# Shaping a nanobody against the helix and sheet of ribosome-binding factor A

The surface covered by this nanobody spanned the N-terminal helix and adjoining β-sheet of its target, ribosome-binding factor A from Bacillales. The helix offered small nonpolar patches among glutamines and arginines, while the sheet presented threonines, a tyrosine and charges of both signs.

Target sequence: MKLRVQRIALQLQREMSDILQHHLKDPRIGFVTVTDVDVTNDLAYAKIYVSVMGTEEQKQESMRGLERAKGFIRSELGARMRLRVVPELQFRLDQSIDYSARIEHVLHEILPPDDTLKVERKGDDEDQ

Starting nanobody: QVQLVESGGGVVQPGRSLRLSCAASGFIFSYFRMGWYRQAPGKQRELVASITPFLNKTYYADSVKGRFTISRDNSKNTMYLQMNSLKPEDTAVYYCAKLSFSNSELVPGVWGQGTQVTVSS

Predicted complex (target, then binder):
Amino acid sequence: MKLRVQRIALQLQREMSDILQHHLKDPRIGFVTVTDVDVTNDLAYAKIYVSVMGTEEQKQESMRGLERAKGFIRSELGARMRLRVVPELQFRLDQSIDYSARIEHVLHEILPPDDTLKVERKGDDEDQ
Amino acid sequence: QVQLVESGGGVVQPGRSLRLSCAASGFIFSYFRMGWYRQAPGKQRELVASITPFLNKTYYADSVKGRFTISRDNSKNTMYLQMNSLKPEDTAVYYCAKLSFSNSELVPGVWGQGTQVTVSS
């Protein structure tokens, strides 16, 4: 991921956190915390990972509420970040606890502390 | 280029403490989720703890909950692992990692060189 894209993604993460905590008016949306933002290099798409308090049903209701509010959220981002084109938003639940167990299994590959550890699936445009 | 350098490992007696550091460069540290992994001899590398880029939400493996604390200092581009009440089973090479999501899975993208922690009398 290019440094310019990383700076934009960091700002997006900050603004998204403020919007979701302070500026949504839908009472069906529970307590939502942004945990990660993943933005494509062309800035076309942004995955917003969130942690939601509550039962499984309450979590799904909050996710539906975020989808209903997507237009408002994109409008707020555009105004705050002064972007001509705001990324298309995709909201995802953060399942890091369950993910930690899966991560242990994925790490079965040998990962030496050498140059081969820089080769994940080709994706990031690192400054070279 | 992206680099992660672990330090703070050593040989200690059971019940003692160590603090590991991971110095990061070549990327915007405050944007990425970071994690500590460990690999004991003959075992698979396992996630020990992770910390989110915002709000410092933390996750711990059950084997270390209550004893280990992950933290980060974004102004110094450094992540830490405070390891208290160390046990012989904590003996391993400890790695820091830059994490990201791929297909809704949290995956390590870049690793450090590792720092050895040995807990024995």

All the complexes described here were computer models, so every binding outcome is a prediction rather than a measurement. Numbering is sequential along each chain and follows no antibody scheme.

At the start, the binder's I28, Y31 and F32 in CDR1 and F54 in CDR2 lay along the helix. Binder R33 paired with target D36 and D94, and binder L55 and F101 rested on the sheet. Each design was built from the baseline, the best design up to that point, and compared with it.

## The helix face and the far side of the sheet

The first design combined I28Q and F54S, and predicted binding was greatly reduced. Binder I28 had lain against target Q6 and R7, and binder F54 against target L10 and Q13. The variant could not be placed reliably, leaving its contacts unknown. Losing nonpolar cover over the helix was a plausible cause, though either mutation could have been responsible.

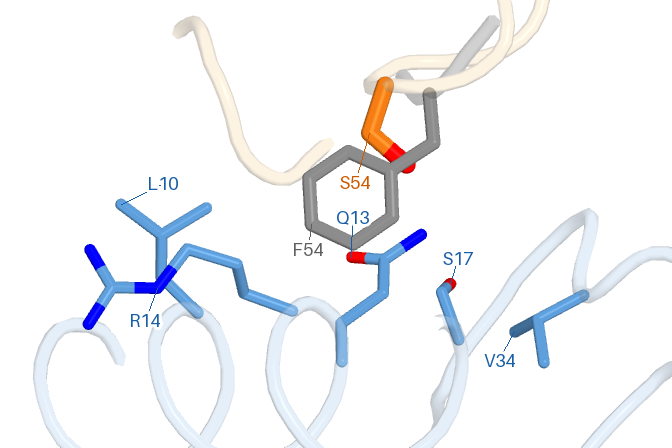
Binder F54S is shown near target L10, Q13, R14 and S17, with the old side chain gray, the new one orange and target residues blue. Here and below, any dashes link polar atoms that lie close in one sampled model; the text goes by what most predictions agree on, which may be fewer bonds.

S104E together with G109N improved predicted binding. In CDR3, S104 had only grazed target Y49 and R92, whereas the longer, negatively charged glutamate formed salt bridges with target K47 and R92. Binder G109 had brushed target E120, and N109 found no lasting partner. The salt bridges seemed the likelier source of the gain, but the mutations arrived together and the binder also shifted. Both were carried forward in the new baseline.

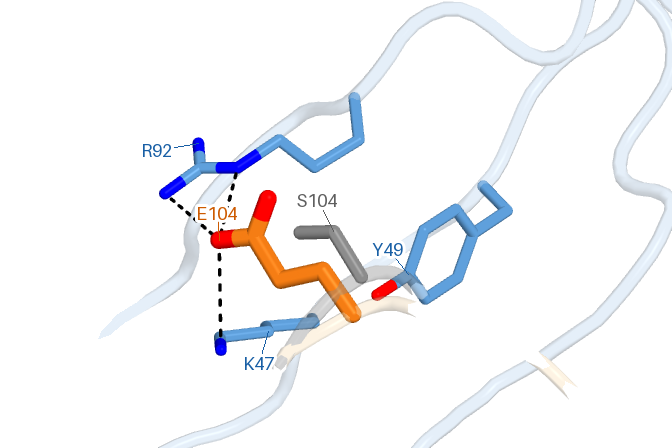
Binder S104E is shown with target K47, Y49 and R92.

## CDR1 and the charges on the sheet

With Y31A, predicted binding was reduced. The binder's tyrosine had bridged helix and sheet, touching target M1, A9, L10 and V37 and hydrogen bonding to the V37 backbone. Alanine, in a shifted pose, made only glancing contact with target Q6, L10 and Q13. A methyl group was apparently too short to fill this junction.

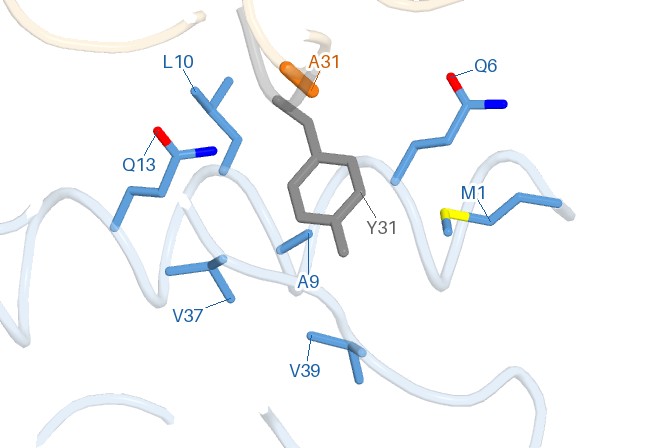
Binder Y31A is shown among target M1, A9, L10 and V37.

Pairing F32M with R33F reduced predicted binding sharply. Binder F32 had leaned on target Q6, and binder R33 had formed salt bridges with target D36 and D94. No dependable model of the new complex emerged. Phenylalanine cannot balance two carboxylates, which suggested a cause without excluding a cost from F32M.

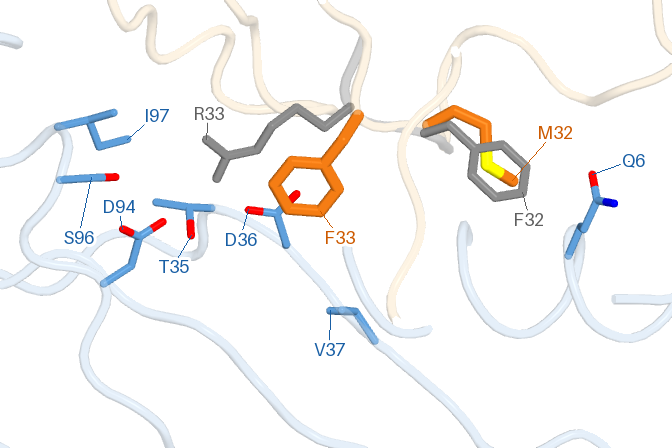
Binder R33F and F32M are shown near target Q6, D36 and D94.

Y31M with R33K also produced a large reduction in predicted binding, and the binder's placement became uncertain. Methionine could not reproduce the tyrosine's hydrogen bond to target V37. Lysine kept the positive charge, but its single amino group may have spanned target D36 and D94 less well than arginine's broad guanidinium group. The two effects could not be separated.

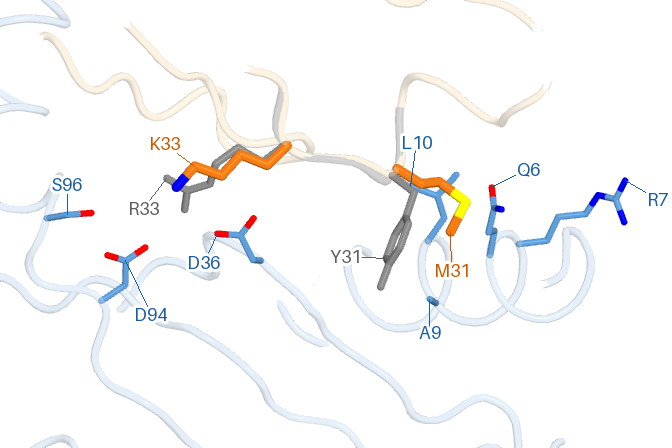
Binder Y31M and R33K appear with target A9, L10, D36 and D94.

The next design carried I28V and Y31F, and its predicted binding was reduced. Binder V28 retained the contact and backbone hydrogen bond with target Q6 but no longer reached target R7. Binder F31 stayed against target M1, A9 and V37, losing L10 and the hydrogen bond. As the pose moved, binder E104 also lost its close packing against target K47. Even conservative mutations could thus be felt in another loop.

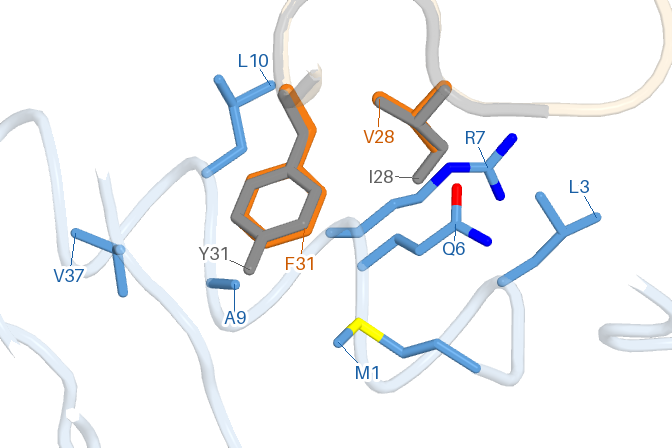
Binder Y31F and I28V are shown beside target Q6, R7, A9, L10 and V37.

On its own, E104R greatly reduced predicted binding. The glutamate had paired with target K47 and R92, and the arginine variant gave no trustworthy pose. Reversing the charge presumably replaced attraction with repulsion, supporting the view that this patch favored an acidic partner.

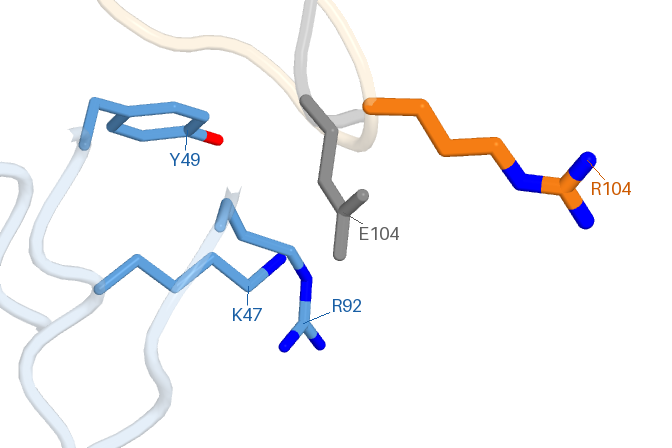
Binder E104R is drawn with target K47, Y49 and R92.

Predicted binding was much reduced by F32H combined with R33Y. The baseline contacts at stake were again those with target Q6, D36 and D94, and the new model was too uncertain to show what replaced them. Tyrosine can donate a hydrogen bond but has no positive charge, so it was probably a poor substitute between two aspartates. The histidine may have contributed too.

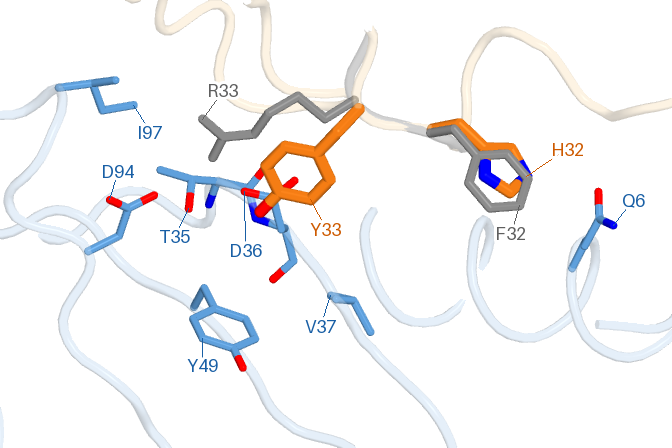
Binder R33Y and F32H are shown near target Q6, D36 and D94.

## Where CDR1 and CDR2 met helix and strand

T52D, in CDR2, strongly reduced predicted binding. The binder's threonine had sat against target T35, and the aspartate variant could not be positioned with confidence. A likely explanation was the cost of partly burying a negative charge close to another, target D36.

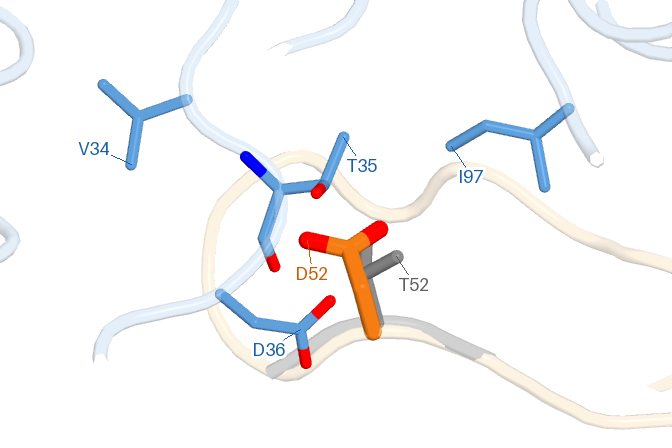
Binder T52D is shown with target V34, T35, D36 and I97.

After I28W, predicted binding was severely reduced. Isoleucine had fitted against target Q6 and R7 while its backbone hydrogen bonded to Q6. Tryptophan yielded no reliable arrangement, perhaps because its large ring could not be accommodated where the loop ran so close to the helix.

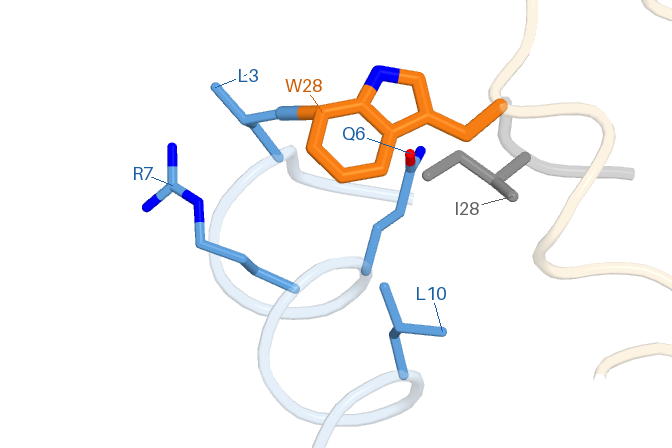
Binder I28W appears beside target L3, Q6, R7 and L10.

Y31F, this time alone, reduced predicted binding. The ring still touched target M1, A9, L10 and V37, but the hydrogen bond to the V37 backbone was gone. The pose shifted, and binder F54 gained a contact with target D36. Since phenylalanine differs from tyrosine only by a hydroxyl, this comparison gave the clearest evidence that the hydrogen bond mattered in addition to the packing.

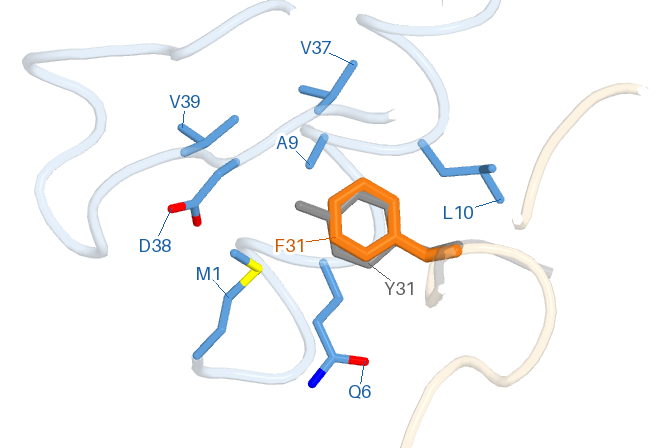
Binder Y31F is shown among target M1, A9, L10 and V37.

Combining I28S and L55T greatly reduced predicted binding. Binder I28 had covered target Q6 and R7, and binder L55 had met target T33. Both replacements were smaller and more polar and may have left those surfaces poorly covered, although the model was too unsettled to confirm this.

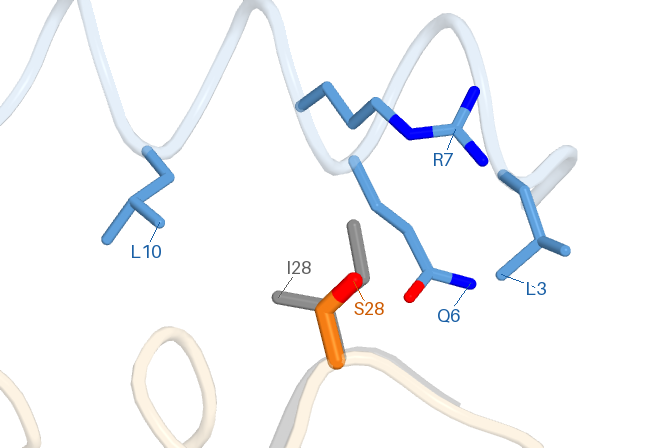
Binder I28S is drawn near target L3, Q6, R7 and L10.

With F54V, predicted binding was greatly improved. In the baseline, the phenylalanine had lain against target Q13 and S17. Valine met target Q13 and R14 instead, and the binder resettled so that its Y31 gained contact with target Q6 and its P53 with target Q13. A compact but still nonpolar side chain seemingly let both loops sit better against the helix. F54V joined S104E and G109N in the baseline.

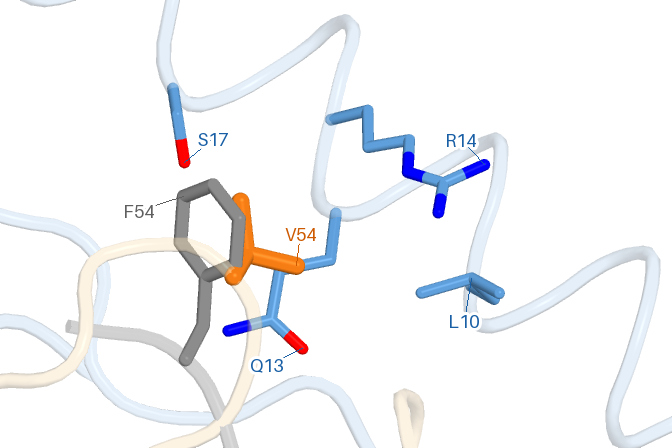
Binder F54V is shown with target L10, Q13, R14 and S17.

## The rim of the site and the face of the sheet

S30W and E104Q together reduced predicted binding by a wide margin, leaving no credible pose. Binder S30 had only skimmed target L10 and R14, where tryptophan might have crowded the helix. Glutamine preserved the glutamate's shape but lacked the charge needed for salt bridges with target K47 and R92. Either change could have accounted for the loss.

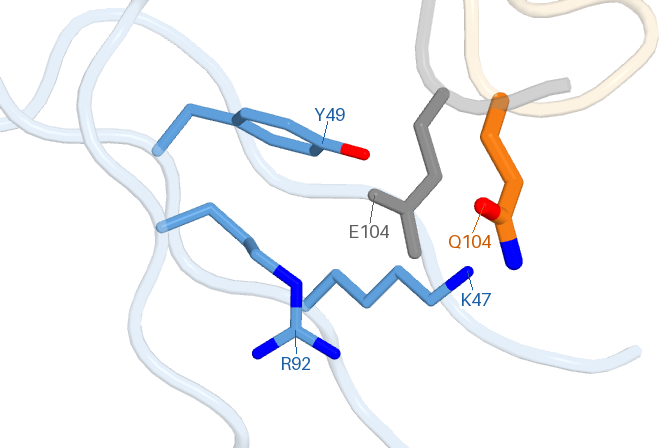
Binder E104Q appears with target K47, Y49 and R92.

The design bearing L55I and N109D showed improved predicted binding. Binder L55, which by then rested on target S17, gave way to an isoleucine against target T33. Neither residue at binder position 109 held a steady contact, and the shifted pose lost a hydrogen bond between binder K57 and target S51. These contacts did not clearly explain the gain. Both mutations entered the baseline.

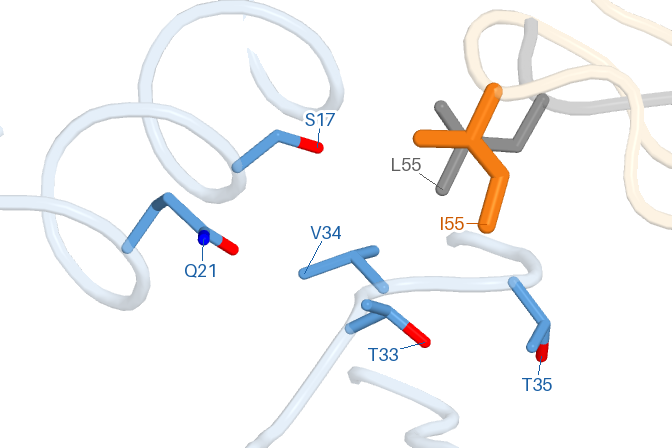
Binder L55I is shown near target S17, Q21, T33 and T35.

S30I with P53H greatly reduced predicted binding. Locally, binder I30 settled against target L10, and binder H53 added a hydrogen bond to target Q13. The pose also moved, bringing binder R33 to target Y99 and binder L47 to target I103. However, binder Y31 lost its packing with target Q6 and V37, and R33 lost its salt bridge to target D94. The new contacts apparently could not repay the disruption of central ones.

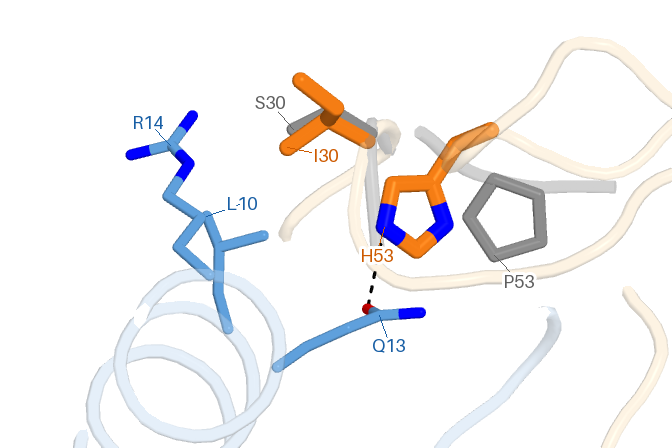
Binder P53H and S30I are drawn with target L10, Q13 and R14.

Predicted binding was also sharply reduced by I55Y plus E105Y. Binder Y55 kept the contact with target T33, added target S17 and hydrogen bonded to target Q21. Binder Y105 reached target R102, whereas E105 had lacked a stable partner. The pose shifted and binder Y31 lost its contact with target Q6, but the contacts offered little explanation for so large a decline.

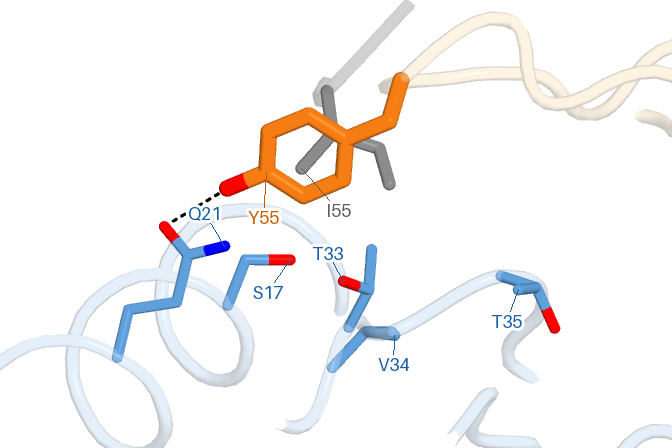
Binder I55Y is shown beside target S17, Q21 and T33.

T52V paired with F101V brought a large reduction in predicted binding. In a shifted pose, binder V52 still touched target T35, as the similarly shaped threonine had. Binder F101 had spread across target D36, D38 and Y49, but valine reached only Y49. Lost coverage of the sheet was a plausible cause, though removing the threonine hydroxyl may also have mattered.

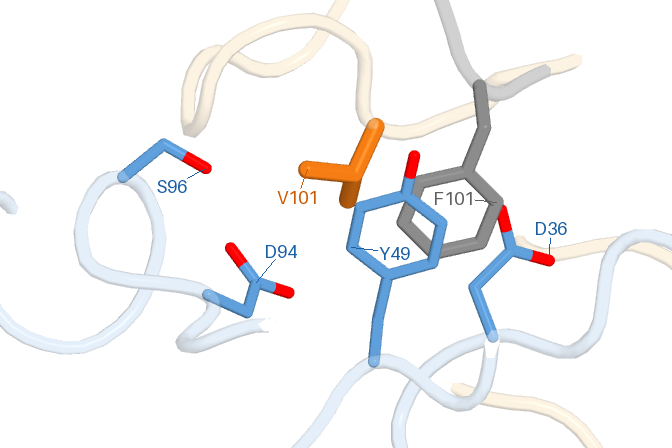
Binder F101V appears with target D36, Y49, D94 and S96.

## The interface as a whole

The best design overall carried F54V, L55I, S104E and G109D, the last by way of asparagine. Its predicted binding was greatly improved over the start, and its interface was modeled with confidence.

Final nanobody: QVQLVESGGGVVQPGRSLRLSCAASGFIFSYFRMGWYRQAPGKQRELVASITPVINKTYYADSVKGRFTISRDNSKNTMYLQMNSLKPEDTAVYYCAKLSFSNEELVPDVWGQGTQVTVSS

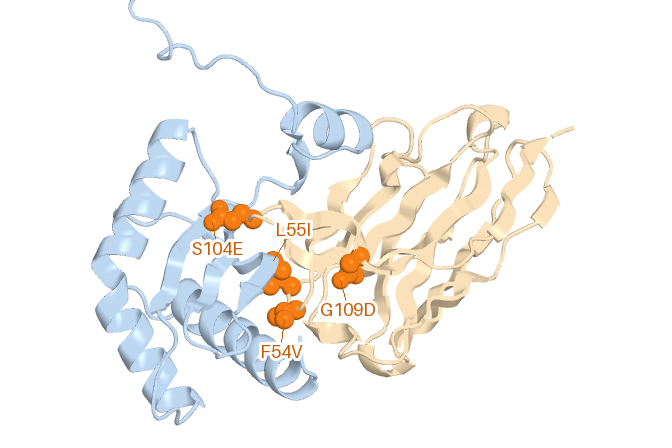
The whole final complex is shown with the target pale blue, the binder pale orange and the side chains that differ from the start as orange spheres.

Along the target's helix, the predictions favored medium or compact nonpolar side chains: binder I28 against target L3, Q6 and R7, and binder V54 against target Q13 and R14. At the junction with the sheet they favored tyrosine at binder position 31, with a ring to fill the space and a hydroxyl to reach the backbone of target V37.

On the sheet, the preferred models matched charges, with binder R33 facing target D36 and D94 and binder E104 facing target K47 and R92. They also kept uncharged binder T52 on target T35, aliphatic I55 on target T33, and the broad ring of F101 over target D36, D38 and Y49. Support for binder F32, R33, P53, I55 and F101 came only from paired mutations, and D109 had no evident contact role.

The predictions argued against tryptophan at binder position 28, loss of the ring or hydroxyl at 31, a negative charge at 52 and a positive one at 104. They also disfavored the designs with bulkier rim residues, even when these added contacts.